Client: The target is a bacterial N-glycosidase.

Target sequence: MSRSSSQSERFLFFYRDASPFSQWYPASFELEGQQFTSAEQYMMYGKAQLFGDRDIAARILQADHPRQQKALGRQIQRFDDELWNREAKNIVYRGNHAKFTQNPELLLVLLATAGQTLVEASPTDRIWGIGLSEDDPRIHQRATWRGTNWLGEVLTQLREDLLSQV

Starting minibinder: DKDEEKLIKLIKKFLQLIKKLSKAKDKKERKELKKKATKSAEEIKKGAKNVSDNEDLRRIVKAVLRYFKKILRKVKKKQ

Folding the sequences together gives this model.
Amino acid sequence: MSRSSSQSERFLFFYRDASPFSQWYPASFELEGQQFTSAEQYMMYGKAQLFGDRDIAARILQADHPRQQKALGRQIQRFDDELWNREAKNIVYRGNHAKFTQNPELLLVLLATAGQTLVEASPTDRIWGIGLSEDDPRIHQRATWRGTNWLGEVLTQLREDLLSQV
Amino acid sequence: DKDEEKLIKLIKKFLQLIKKLSKAKDKKERKELKKKATKSAEEIKKGAKNVSDNEDLRRIVKAVLRYFKKILRKVKKKQ
Repeated sequence: MSRSSSQSERFLFFYRDASPFSQWYPASFELEGQQFTSAEQYMMYGKAQLFGDRDIAARILQADHPRQQKALGRQIQRFDDELWNREAKNIVYRGNHAKFTQNPELLLVLLATAGQTLVEASPTDRIWGIGLSEDDPRIHQRATWRGTNWLGEVLTQLREDLLSQV
Repeated sequence: DKDEEKLIKLIKKFLQLIKKLSKAKDKKERKELKKKATKSAEEIKKGAKNVSDNEDLRRIVKAVLRYFKKILRKVKKKQ
């Protein structure tokens, strides 16, 4: 994963629903017998399923926009931070695997980033993003990031898994 | 590099053919799209030889060709 020199590591920054790498980007895919319209919808559906909240899971499938789906995800009954933190990256990986492998134009966009580390430049998300916006000079060095970049890590790993398959 | 740009354009057209193939319901249309995609895959393989010093692009070609094989399997199952 990591490179031997921070100056040799190349970053590709992305943020918000205009980017193909965003969880909010519109993309149709099928997974677990259900249709999804974004990676966010699958993420929130998977979160509801993880905690057995069938009512919220059904409402997430009916919601038309990621904003609504995310809001429903905050209402999940019996939510447990520890369990979610253990499973969240796997759930996000599965959703993005389906998103990118079922949409060939997006697959090429992802594969074409080879050689670069994907980074979510979100000024407000310190877990899935780096807690910094694209115009902040601190984005260019890992040592100055303010978040863990879990989404960027998942997407970078997904790309590498797809490139390394025989 | 003009060889790299040409190959990327070929890959884009190839993926559009694969998308059409995966959605095609008519048997004659599927046969024609499969034929076109197979020819496009051979052009991509040939073009990849002209970019031998670009390891990332060659990795992309391999991944895209594996993706095509997976799509061919899914099309067969739907028949």

Consultant: All structures and effects on binding here are computed predictions, not measurements.

Client: Would p.Thr38His in the binder help or hurt the interaction with the target?

Consultant: Help, by prediction, so it becomes the running best. Position 38 lies in helix 2, where neither threonine nor histidine keeps a lasting contact with the target. The contacts don't explain the gain.

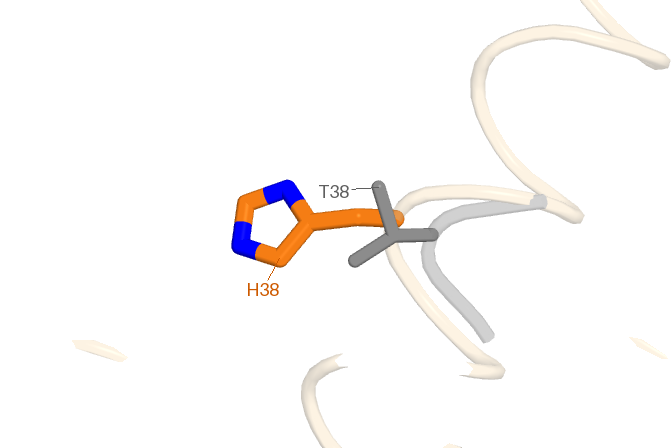
The p.Thr38His site, with the old side chain gray and the new one orange; target residues, blue in close-ups, are too distant to appear. Dashes in these pictures mark polar contacts in a single prediction; the text counts only contacts that most of the models share.

Client: Would adding p.Ala63Val make a stronger or a weaker candidate?

Consultant: Much weaker, the predictions suggest, so Ala63 stays. In helix 3, alanine rests against target Leu163, whereas valine meets target Leu111. Binder Arg59 loses its salt bridge to target Glu160, and binder Arg66 its hydrogen bond to the backbone of target Leu162. In these surroundings, the branched side chain may nudge the helix out of place.

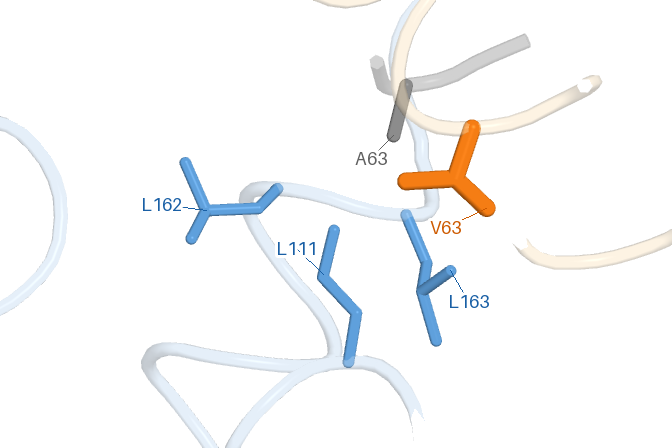
The p.Ala63Val substitution with target Leu111, Leu162 and Leu163.

Client: Is binding preserved in the p.Ile8Met/p.Ser22Gln variant?

Consultant: Preserved and greatly improved, as modelled, and both substitutions join the running best. Neither original helix 1 residue has a steady partner. Now Met8 lies against target Leu108, and Gln22 grazes target Gln102 and Pro104. Longer side chains plausibly extend the helix's reach, though neither can be credited alone.

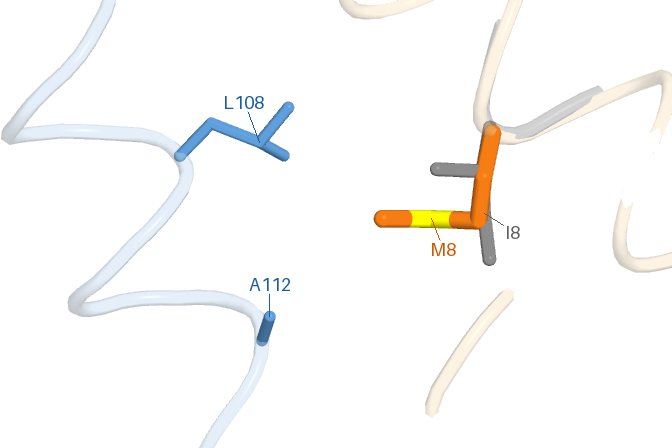
The p.Ile8Met substitution with target Leu108 and Ala112.

Client: Is complex formation favoured or disfavoured by p.Arg59Glu/p.Ile60Lys?

Consultant: Strongly disfavoured in the prediction, which finds no reliable placement for the binder. In the running best, Arg59 pairs with target Glu160 and leans on target Leu163, while binder Ile60 covers target Leu111. Like charges facing each other and a lysine on a hydrophobic patch could both be costly.

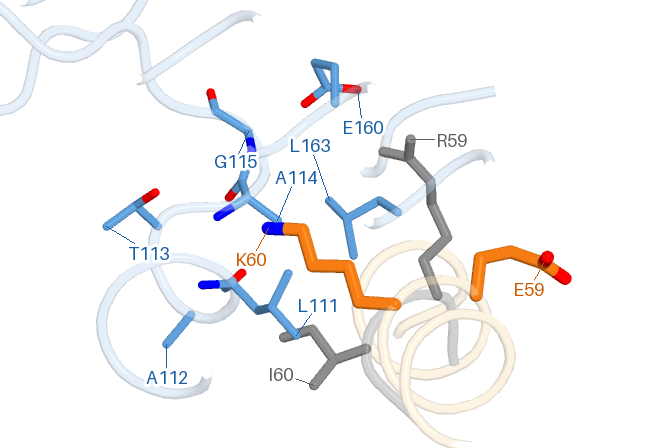
The p.Arg59Glu/p.Ile60Lys variant laid onto the earlier pose, with target residues including Leu111, Glu160 and Leu163.

Client: Would p.Arg59Leu/p.Arg66Ile help or hurt?

Consultant: Hurt badly, by prediction, leaving the binding geometry uncertain. Binder Arg66 normally hydrogen-bonds to the backbone of target Leu162, Leu163 and Gln165, at the end of a helix, where exposed carbonyls suit arginine. Hydrocarbon side chains can replace neither those bonds nor binder Arg59's salt bridge.

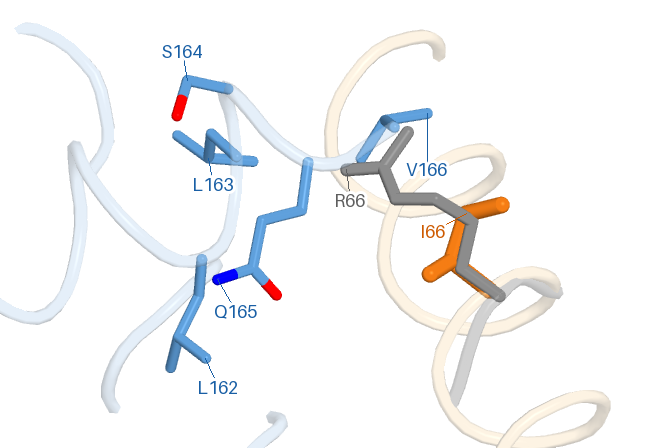
The p.Arg66Ile substitution with target Leu162 through Val166.

Client: Would p.Asp56Trp/p.Ala63Val/p.Tyr67Ile/p.Lys70His be a stronger or a weaker candidate?

Consultant: Far weaker, it seems, with no dependable modelled complex. In the running best, Asp56 touches target Ala114, and Lys70 hydrogen-bonds to target Gln165. Binder Tyr67 bonds to the backbone of target Thr101 and nestles against target Thr101, Pro104 and Leu107. Isoleucine lacks its ring and hydroxyl, but this step changes too much of helix 3 to single out a cause.

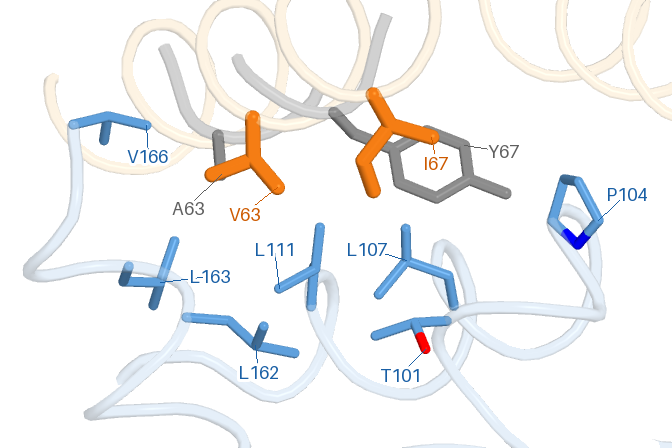
The p.Ala63Val/p.Tyr67Ile substitutions with target residues including Thr101, Pro104, Leu107 and Leu163.

Client: Is binding preserved with p.Leu15Ser/p.Arg59Tyr/p.Tyr67Trp/p.Lys70Tyr?

Consultant: No, predicted binding falls sharply, and no trustworthy arrangement emerges. Leu15, in binder helix 1, ordinarily covers target Pro104 and Leu108. Small, polar serine would probably leave them exposed, while the new aromatics may upset helix 3's polar bonds. Their separate effects are unknown.

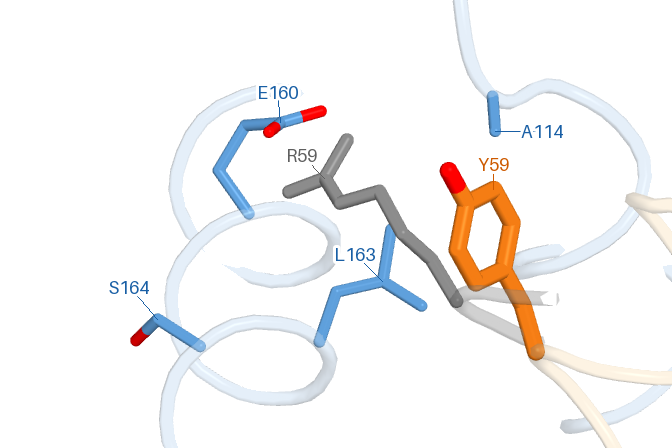
The p.Arg59Tyr substitution with target Ala114, Glu160, Leu163 and Ser164.

Client: With Met8 and Gln22 now in the binder, is complex formation favoured or disfavoured by p.Ala63Val?

Consultant: Again strongly disfavoured, as computed. Valine keeps alanine's contact with target Leu163 and adds target Leu111 and Val166, the latter also meeting binder Lys62. But binder Arg59 loses its salt bridge, and binder Arg66 its bonds to the backbone of target Leu162 and Leu163. The extra packing apparently doesn't repay those losses here.

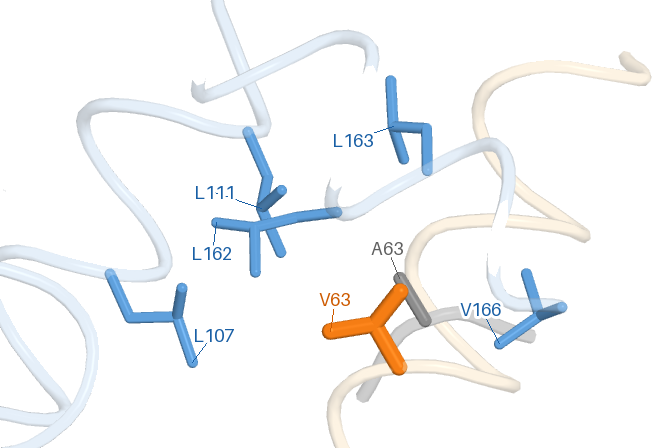
The p.Ala63Val substitution with target Leu107, Leu111, Leu162, Leu163 and Val166.

Client: Would p.Lys19Arg help or hurt the interaction?

Consultant: Neither, really: predicted binding is about the same, so Lys19 stays. Both side chains reach from helix 1 to touch target Pro104 and form a salt bridge with target Glu105. Arginine also touches and hydrogen-bonds to target Asn103, without evident benefit.

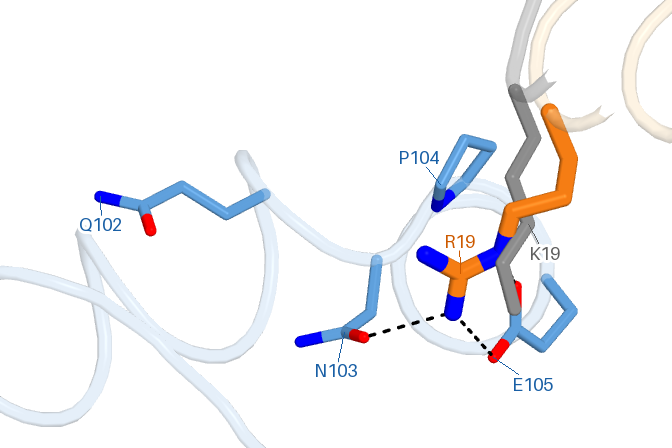
The p.Lys19Arg substitution with target Gln102, Asn103, Pro104 and Glu105.

Client: Would p.Ile60Phe/p.Ala63Tyr make a stronger or a weaker candidate?

Consultant: Much weaker is the expectation, and the binder has no convincing docked position. Its Ile60 and Ala63 normally sit against target Leu111 and Leu163, respectively. Aromatic rings may simply be too bulky where the helices approach so closely.

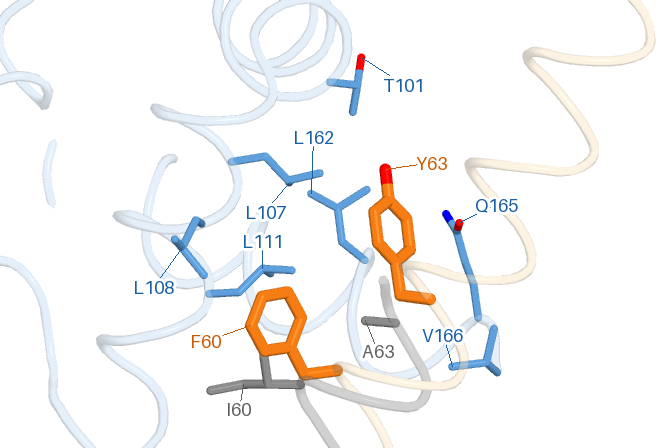
The p.Ile60Phe/p.Ala63Tyr substitutions with target residues including Leu107, Leu108, Leu111 and Leu162.

Client: Is binding preserved in the p.Glu55Ala/p.Arg59Ala variant?

Consultant: No, it's predicted to be greatly reduced. Binder position 55, in helix 3, has no steady target contact either way. Ala59 cannot pair with target Glu160 and only brushes target Leu163. Losing arginine is the likelier cause, although this step doesn't isolate it.

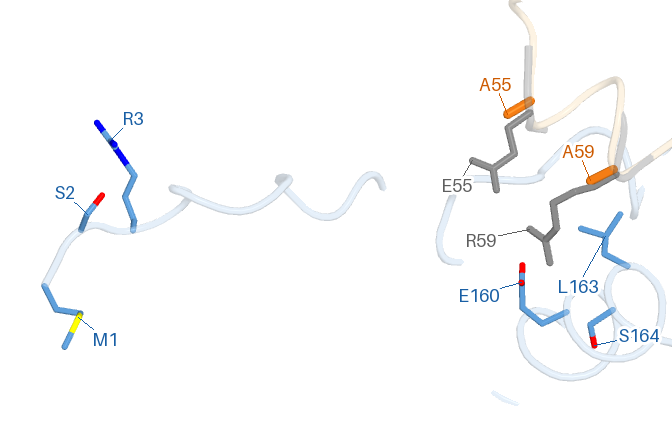
The p.Glu55Ala/p.Arg59Ala substitutions with target residues including Glu160, Leu163 and Ser164.

Client: Is complex formation favoured or disfavoured by p.Leu15Ala/p.Lys19Arg?

Consultant: Disfavoured, as modelled. Binder Ala15 keeps target Pro104 but trades Leu108 for Glu105, while binder Arg19 bonds to target Asn103 and lacks the salt bridge. Binder Met8 also leaves target Leu108, and gains such as binder Ile18 meeting target Pro104 don't compensate. Since p.Lys19Arg alone is neutral, shortening Leu15 probably drives the loss.

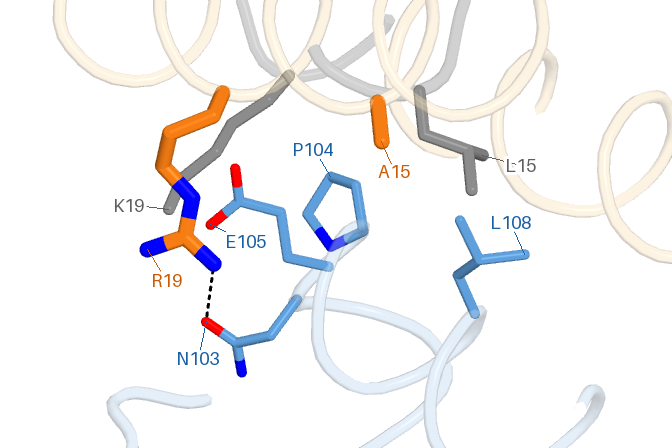
The p.Leu15Ala/p.Lys19Arg substitutions with target Asn103, Pro104, Glu105 and Leu108.

Client: Would p.Leu15Ile/p.Glu55Ala/p.Ala63Asp/p.Lys70Gln help or hurt?

Consultant: Hurt considerably, by prediction, and the complex is too uncertain to read new contacts from. Binder Asp63 would put a charge beside hydrophobic target Leu163, and binder Ile15 would present a different shape to target Pro104 and Leu108. Any of the substitutions might contribute.

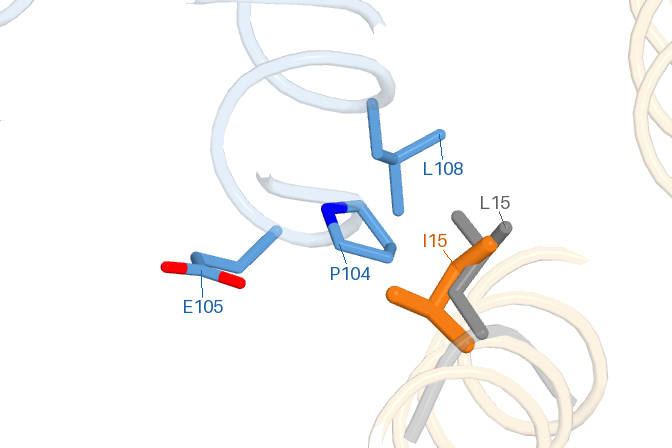
The p.Leu15Ile substitution, with the variant laid onto the earlier pose, beside target Pro104, Glu105 and Leu108.

Client: Would the p.Tyr67His variant be a stronger or a weaker candidate?

Consultant: Far weaker, it seems from the prediction. Histidine retains the hydrogen bond to target Thr101's backbone and the contact with target Leu107, but loses tyrosine's packing against target Thr101 and Pro104. That suggests the larger ring matters, and the hydrogen bond alone is insufficient.

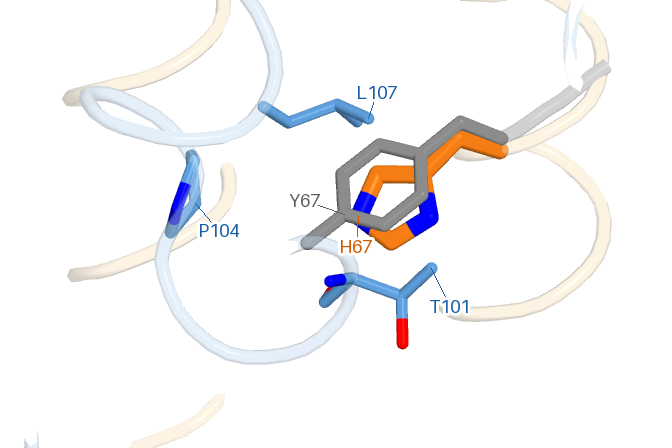
The p.Tyr67His substitution with target Thr101, Pro104 and Leu107.

Client: Is binding preserved with p.Glu55Ala/p.Arg66Trp?

Consultant: No, computed binding drops steeply. Tryptophan still lies against target Gln165 and Val166 but makes none of arginine's backbone hydrogen bonds, and binder Tyr67 loses its packing against target Thr101. With binder position 55 still lacking a steady partner, those missing bonds are the likeliest explanation.

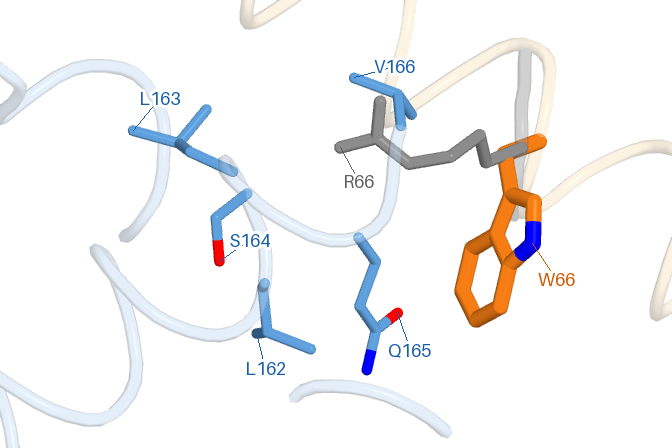
The p.Arg66Trp substitution with target Leu162 through Val166.

Client: Is complex formation favoured or disfavoured by p.Lys12Gln/p.Ile18Val/p.Ala63Val/p.Val64Leu?

Consultant: Favoured, as predicted, making this the running best. The binder shifts, and its Val63 now nestles among target Leu107, Leu111, Leu162, Leu163 and Val166. Binder Leu64 meets target Leu107 and Leu108, where valine only skims target Leu111. In helix 1, Val18 gains target Pro104, while Gln12 keeps little of lysine's contact with target Leu108, which binder Met8 and Ile11 also leave. The accompanying substitutions may let Val63 fit by reseating the binder, but none earns the credit alone.

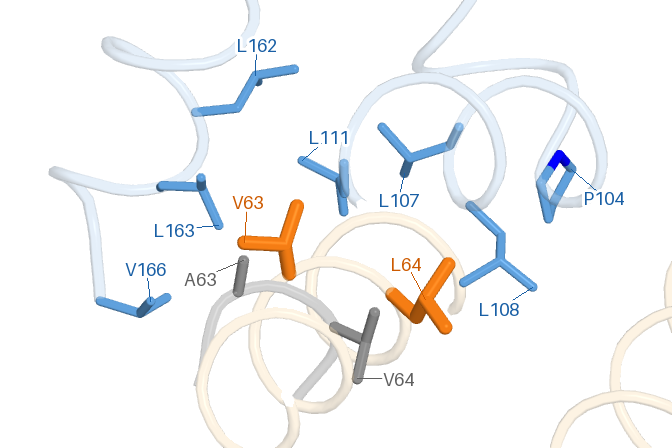
The p.Ala63Val/p.Val64Leu substitutions with target residues including Leu107, Leu108, Leu111 and Leu163.

Client: Which design is best overall?

Consultant: That one, with predicted binding far better than the starting design's. It carries p.Ile8Met/p.Lys12Gln/p.Ile18Val/p.Ser22Gln/p.Thr38His/p.Ala63Val/p.Val64Leu.

Final sequence: DKDEEKLMKLIQKFLQLVKKLQKAKDKKERKELKKKAHKSAEEIKKGAKNVSDNEDLRRIVKVLLRYFKKILRKVKKKQ

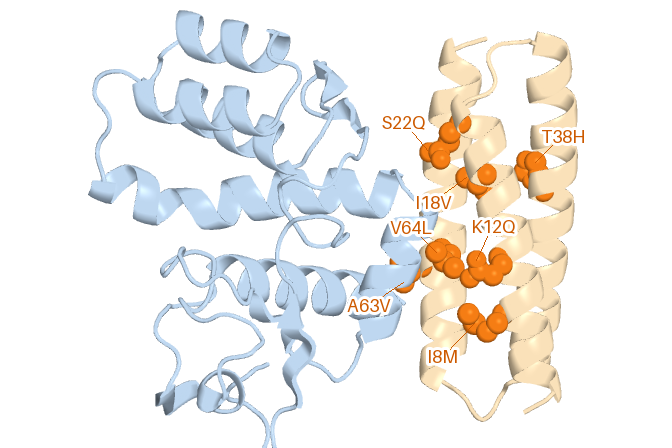
The whole final complex, target pale blue and binder pale orange, with side chains that differ from the start as orange spheres.

Client: What does this target want from a binder?

Consultant: The predictions favour hydrophobic side chains from helices 1 and 3 covering target Pro104, Leu107, Leu108, Leu111, Leu162 and Leu163. On the binder, that means Leu15, Val18, Ile60, Leu64 and the ring of Tyr67. Position 63 suits something small: alanine, or valine when accompanied by Gln12, Val18 and Leu64.

Around that core, they favour long polar side chains: binder Gln16 and Lys19 facing target Glu105, and binder Gln22 and Lys74 reaching target Gln102. Binder Arg59 and Arg66 look worth keeping, though neither is replaced in isolation and their roles depend on the pose. In the final complex, the former bonds to target Leu163's backbone and the latter rests against target Gln165.

They weigh against shrinking binder Leu15 or Tyr67, against introducing Val63 alone, and against combinations that remove those arginines or put charges or aromatic rings at binder positions 60 and 63.